# Mutating a minibinder against a UspA domain protein

A tryptophan in a loop marks one edge of the binding site on the target, a UspA domain protein from Chloroflexota. The starting design is a 71-residue minibinder. All structures and binding changes described here are computed, and none has been confirmed by measurement.

Target: MLPWRREEHPTGIDKFRGILVAIGDNPMDEAVVKFACWLTKGTKTPIYAVHVIEMPWTEPVDASPDEDVSIRADKVLERAQAIADSIGARIDLDLLQARTAGTAIVDEATARDCDLIVVGLPYKRKHGEYYMGTTIPYILEHAPMKVIVLRGTQS

Starting binder: MPPLPTIAELARLIRADPELFAFVREQMARRGGLPLEHLLKRAEDYVSPRDAALMREIFLEFRERRARRAR

Modelled complex:
């Protein structure tokens, strides 16, 4: 055991090695991006903001998505960049094409050496607070690092 | 002009050729890509188009270098 580093980091300024933010073209995207930027303000902690396009098994995973899907994904990434710019924060944007979004998010966070995943869960008044799809439950069950779920009202 | 390989085809080519494997591994690391072993392990499950494009670019550079040596 190497006890030398547990108690010697100088401050709480760099509390995370890396943060992965999952953005999904939903009302919570602004909140989750701002939250991650706020958590890392004044530090060099990398923020990886990723959007996932789920690819059908009828195509190679690296197939070109339909044009309208690609345009929507680009807008999601552009909006995330604009949000970070508006508060003077730096983020690293990426697009993933995957068979299953939850698996890709967890694996990407691991590959990037992230110790936090941030995801948004809009409140769905029609179905109450229970219905959250399959991605967030998968992340909560399988992610080996910290997970923060930001829950808010759907506009 | 032949089409660019799919990520699955590229993964097979890289696994089959130790010289190509070493070249791609080194160049991916230098250019800020994810570790090659990580990408190869999951090539059919998910991909970043940015990393895939980078791998293809590196592959084409390797083929050009090999062709030059053969002349």
């Amino acid at each position: 055991m190497l006890p030398w580093r547990r108690e010697e980091h100088p401050t709480g300024i760099d509390k995370f090695r890396g943060i992965l933010v999952a953005i999904g073209d939903n009302p919570m995207d602004e909140a989750v991006v701002k939250f991650a930027c706020w958590l890392t303000k004044g530090t060099k902690t990398p923020i990886y903001a990723v959007h996932v396009i789920e690819m059908p098994w009828t195509e190679p995973v690296d197939a070109s998505p339909d044009e309208d899907v690609s345009i929507r994904a680009d807008k999601v990434l552009e909006r995330a960049q604009a949000i970070a710019d508006s508060i003077g924060a730096r983020i690293d944007l990426d697009l993933l094409q995957a068979r299953t979004a939850g698996t890709a998010i967890v694996d990407e966070a691991t590959a990037r050496d992230c110790d936090l995943i941030v995801v948004g869960l809009p409140y769905k008044r029609k179905h109450g607070e229970y219905y959250m799809g399959t991605t967030i439950p998968y992340i909560l069950e399988h992610a080996p690092m910290k997970v923060i779920v930001l829950r808010g009202t759907q506009s | 002009m032949p089409p660019l390989p799919t990520i699955a085809e590229l993964a097979r080519l890289i696994r089959a050729d130790p010289e190509l494997f070493a070249f791609v591994r080194e160049q991916m690391a230098r250019r800020g890509g994810l570790p090659l072993e990580h990408l190869l392990k999951r090539a059919e499950d998910y991909v970043s188009p940015r990393d895939a494009a980078l791998m293809r670019e590196i592959f084409l550079e390797f083929r050009e270098r090999r062709a030059r040596r053969a002349r």

The site comprises the loop carrying W57 and D62, a strand from D92 to A98 followed by R99, and helical residues including D74, D107, E108, A111 and R112. The binder's short strand, residues 46–48, pairs with the target strand. Each step mutates the reference, the best design so far, and is compared with it.

## E44D

The predicted affinity of the E44D variant comes out ahead of the starting design. Both helix 3 side chains only graze target V61 and R99, but binder D51 gains a salt bridge with target R112, suggesting an indirect benefit. E44D is carried forward.

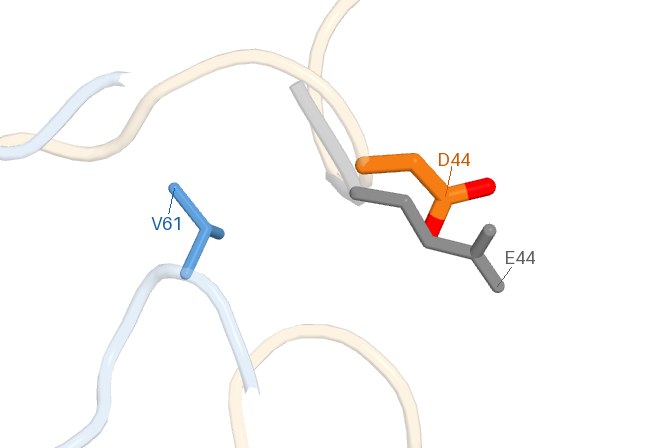
E44D near target V61, with the old side chain gray, the new one orange and target residues blue. The close-ups each come from a single predicted structure, whose polar contacts are dashed; the text goes by what most predictions agree on, which may be fewer bonds.

## I7P/L34I/V47A/R50E

Introducing I7P/L34I/V47A/R50E sharply lowers predicted affinity, and no reliable complex emerges. In the reference, I7 contacts target D62, L34 lies against A111 and R112, V47 pairs with Q97, and R50 forms salt bridges with D92 and D94. A glutamate facing those aspartates could be repelled, although no mutation is isolated.

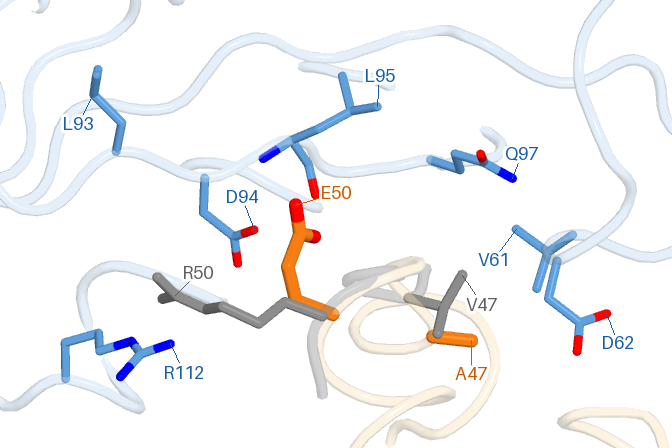
R50E and V47A laid onto the earlier pose, near target V61, D62, D94, Q97 and R112.

## D44V

D44V is predicted to weaken binding and leaves the binder's placement uncertain. D44 has little contact with the target, so the contacts offer no explanation. Valine's low helix propensity may contribute.

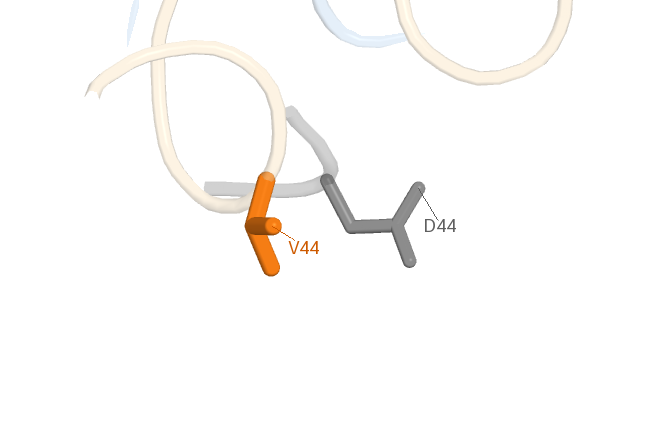
D44V, with no target residue close enough to be drawn.

## T6V/D45E/V47A/R56Q

Set against the reference, T6V/D45E/V47A/R56Q falls far behind in predicted affinity, with no dependable pose. Originally T6 grazes target D62, R56 forms a salt bridge with it, and the backbones of D45 and V47 bond to target R99 and Q97. Lost charge or reduced V47 packing could each matter.

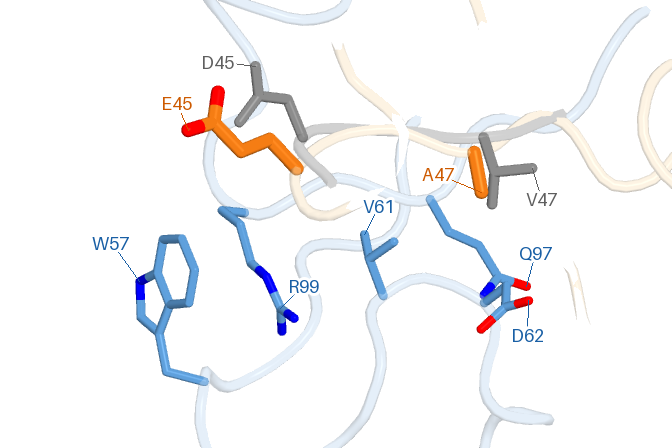
V47A and D45E near target W57, V61, D62, Q97 and R99.

## S48T

Introducing S48T greatly lowers modelled affinity and yields no trustworthy complex. S48, on the binder strand, hydrogen-bonds to target D94. Threonine keeps the hydroxyl, so the contacts do not account for a loss this large.

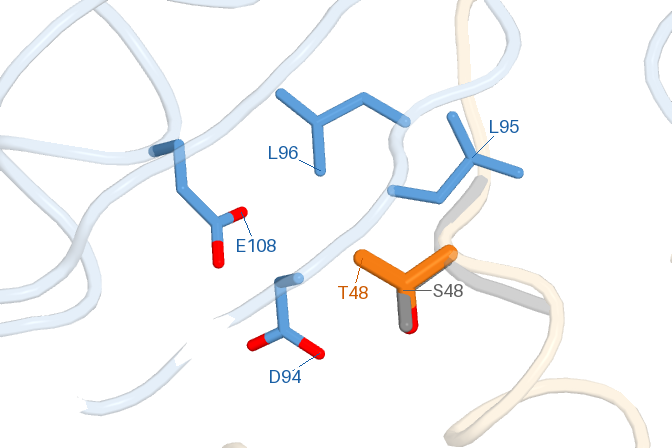
S48T near target D94, L95, L96 and E108.

## T6I

T6I weakens predicted binding. Loop residue T6 only brushes target D62, whereas isoleucine rests against P60. The added nonpolar contact apparently brings no net benefit.

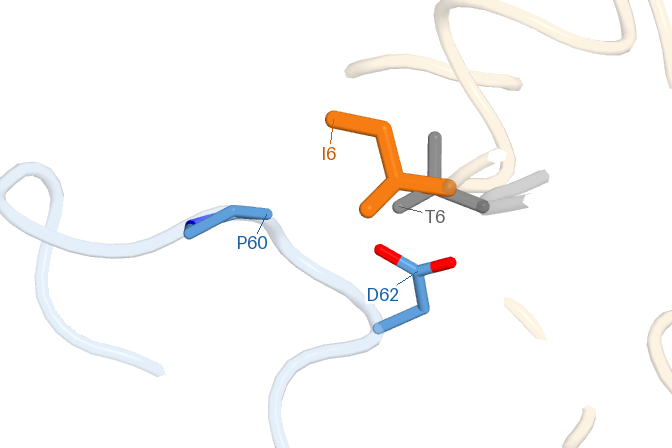
T6I near target P60 and D62.

## H38Y

The H38Y variant comes out far behind in computed affinity and cannot be placed with confidence. H38, in helix 3, sits against target A111, where the larger tyrosine ring may not fit.

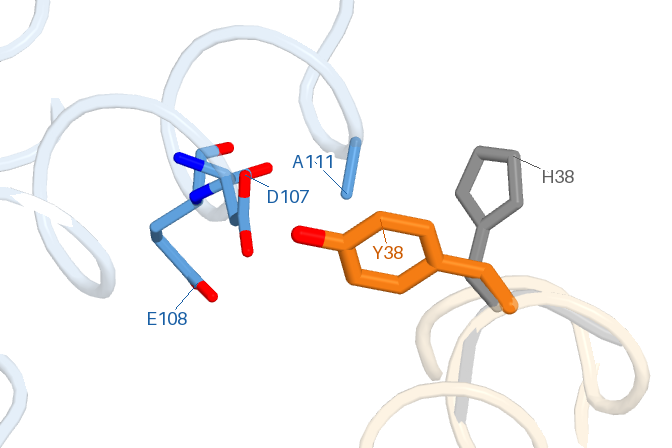
H38Y laid onto the earlier pose, near target D107, E108 and A111.

## L34M/R42V/A43Y/R50Q

Introducing L34M/R42V/A43Y/R50Q lowers predicted affinity substantially, leaving the pose unresolved. The set alters L34 beside target A111 and enlarges A43 near V61. It also removes the arginines that pair with target E108 (R42) and with D92 and D94 (R50). Losing positive charge against this acidic surface is a plausible, unproven cause.

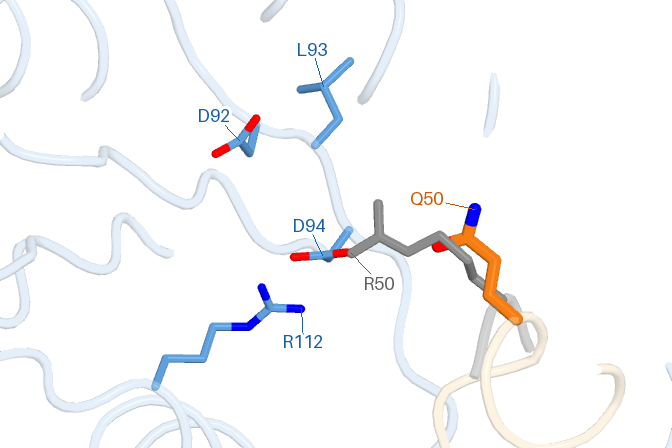
R50Q near target D92, L93, D94 and R112.

## S48M

S48M is expected to weaken binding. Methionine trades the hydrogen bond to target D94 for packing against D94, L96 and E108. Binder R50 loses its links to target D92 and L93, and L34 leaves A111, suggesting that the longer side chain displaces its neighbours.

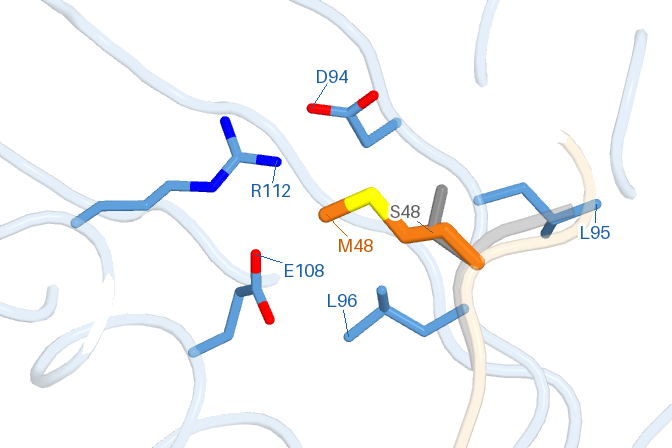
S48M near target D94, L95, L96, E108 and R112.

## T6R/L34Y

The predicted affinity of T6R/L34Y trails the reference. R6 reaches target P60 and D62, but Y34 gives up A111 and R112 and only skims T110. The binder shifts, gaining contacts with target R99, E108 and L96, while H38 leaves A111 and V47 loses D62 and its pairing with Q97. The disrupted pairing may outweigh the gains.

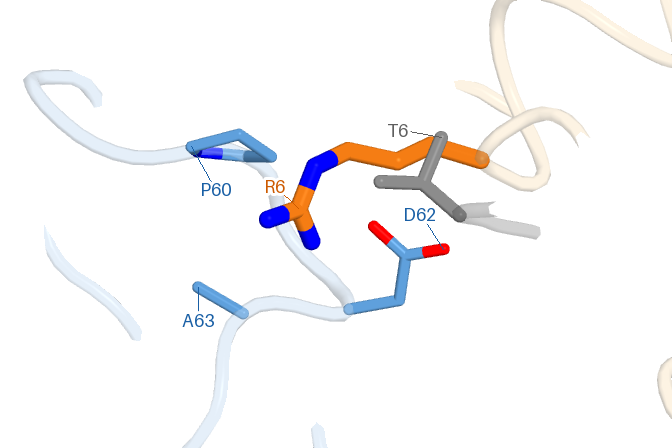
T6R near target P60, D62 and A63.

## L34V

Introducing L34V causes a large drop in predicted affinity, and no convincing pose results. Leucine in this loop lies against target A111 and R112. Valine is shorter and branches next to the backbone, which may not suit the loop's shape.

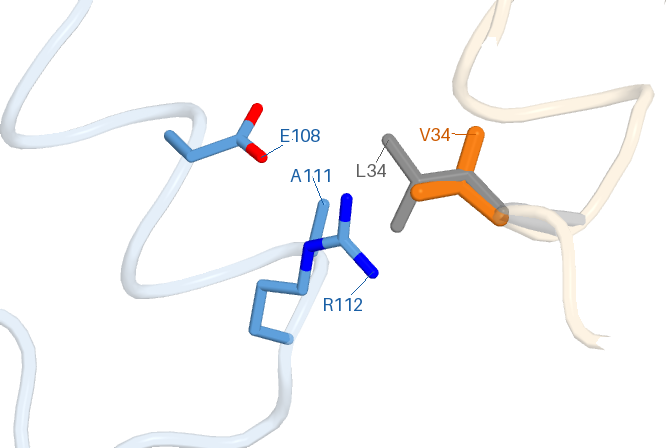
L34V laid onto the earlier pose, near target E108, A111 and R112.

## P49R

P49R is predicted to strengthen binding. Proline, at the start of helix 4, rests against target Q97. Arginine instead forms a salt bridge with D74, packs against L95 and makes a backbone hydrogen bond with it. Proline lacks an amide hydrogen, so replacing it probably extends the strand pairing as well as adding a useful charge. Binder R50 exchanges its salt bridge with target D94 for a backbone hydrogen bond, and D51 approaches the like-charged target E108. P49R is carried forward.

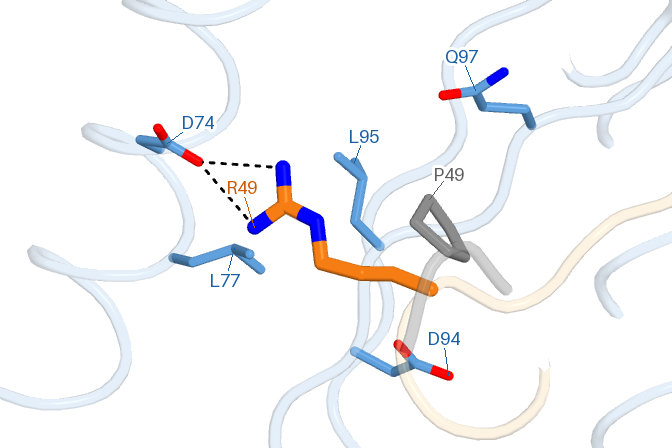
P49R near target D74, L77, D94, L95 and Q97.

## A8G

The modelled affinity of A8G comes out about even. Residue 8, in helix 1, goes from grazing target D62 to bonding with it through the backbone, while binder R50 loses its hydrogen bond to target L93. The changes may cancel, and A8 stays.

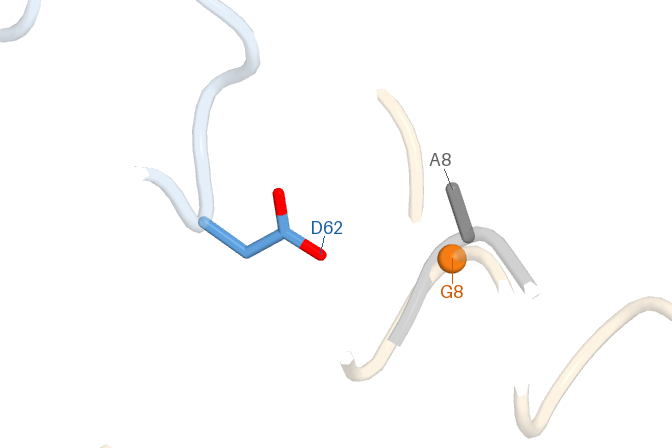
A8G near target D62.

## L34A/D44E

Introducing L34A/D44E raises predicted affinity. A34 retains only marginal contact with target A111 and R112, the restored E44 stays peripheral, and binder H38 gains a hydrogen bond to the target D107 backbone. Leucine's packing thus appears dispensable here, and a smaller residue may let helix 3 settle, though the two effects cannot be separated. Both mutations are carried forward.

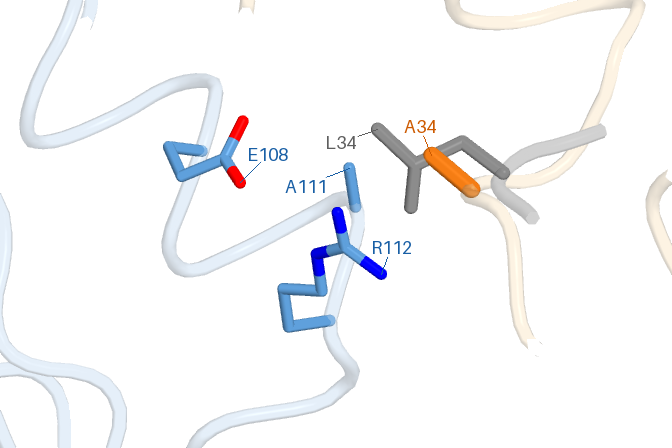
L34A near target E108, A111 and R112.

## D45N/Y46S/S48T/R56K

D45N/Y46S/S48T/R56K greatly strengthens predicted binding. N45 keeps the backbone bond to target R99. S46 still touches A98 and A104 but gives up tyrosine's contacts with L96, D107 and E108. T48 retains the hydrogen bond to D94 and adds packing, while K56 forms a salt bridge with D62, which R56 only grazes in the reference. Binder R42 switches its salt bridge from target D107 to E108, H38 releases D107, and T6 meets P60.

Removing the charge at position 45 may suit the acidic site, but no single mutation can be credited. S48T alone is strongly unfavorable in the earlier prediction, so its effect seems to depend on context. All four are carried forward.

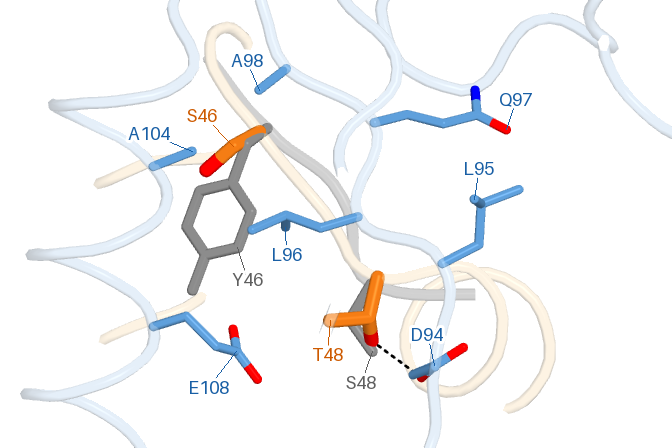
Y46S and S48T near target D94, L96, A98, A104 and E108.

## V47I

The V47I variant is about level with the reference in predicted affinity. Isoleucine preserves the packing against target D62 and the backbone pairing with Q97, while binder R50 loses its bond to target L93. The extra carbon finds no new partner, and V47 stays.

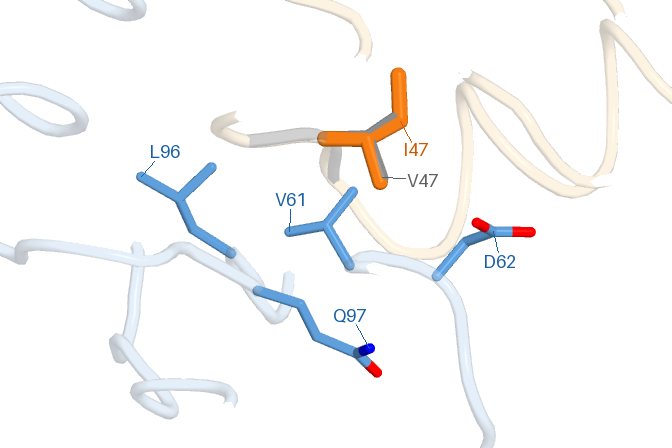
V47I near target V61, D62, L96 and Q97.

## The final design and what the target favors

The best design carries L34A/D45N/Y46S/S48T/P49R/R56K. Its interface is modelled with confidence, and its predicted binding is far stronger than that of the starting design.

Final binder: MPPLPTIAELARLIRADPELFAFVREQMARRGGAPLEHLLKRAENSVTRRDAALMKEIFLEFRERRARRAR

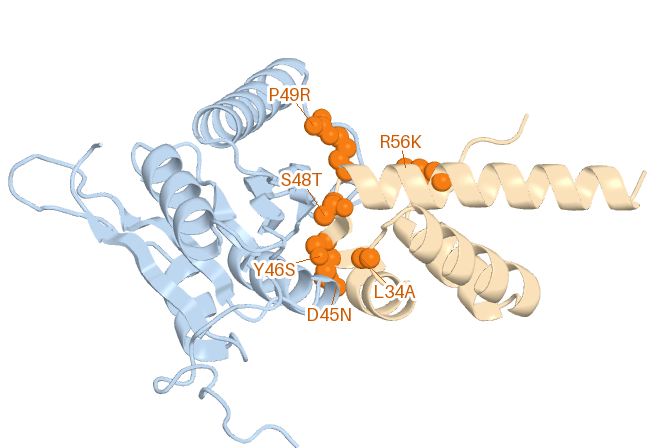
The final complex, with the target pale blue, the binder pale orange and side chains that differ from the start as orange spheres.

The predictions favor backbone pairing of binder residues 45, 47 and 49 with target R99, Q97 and L95. Along this stretch, the best combination has a neutral polar residue at 45, a small one at 46, valine or isoleucine at 47, and a short hydroxyl side chain at 48 facing target D94.

Around that core, they favor positive side chains opposite the target's acids: R49 at D74, R50 at D92 and D94, R42 at E108, and K56 at D62. Binder D51 supplies the reverse pairing with target R112, and histidine at 38 and alanine at 34 suit the surface around target A111. Only for position 49 does a single mutation isolate the benefit of a positive residue.

The predictions disfavor isoleucine at 6, valine at 34 or 44, tyrosine at 38 and methionine at 48. They also disfavor the combinations that remove R50 or shrink V47, and threonine at 48 when it is introduced alone.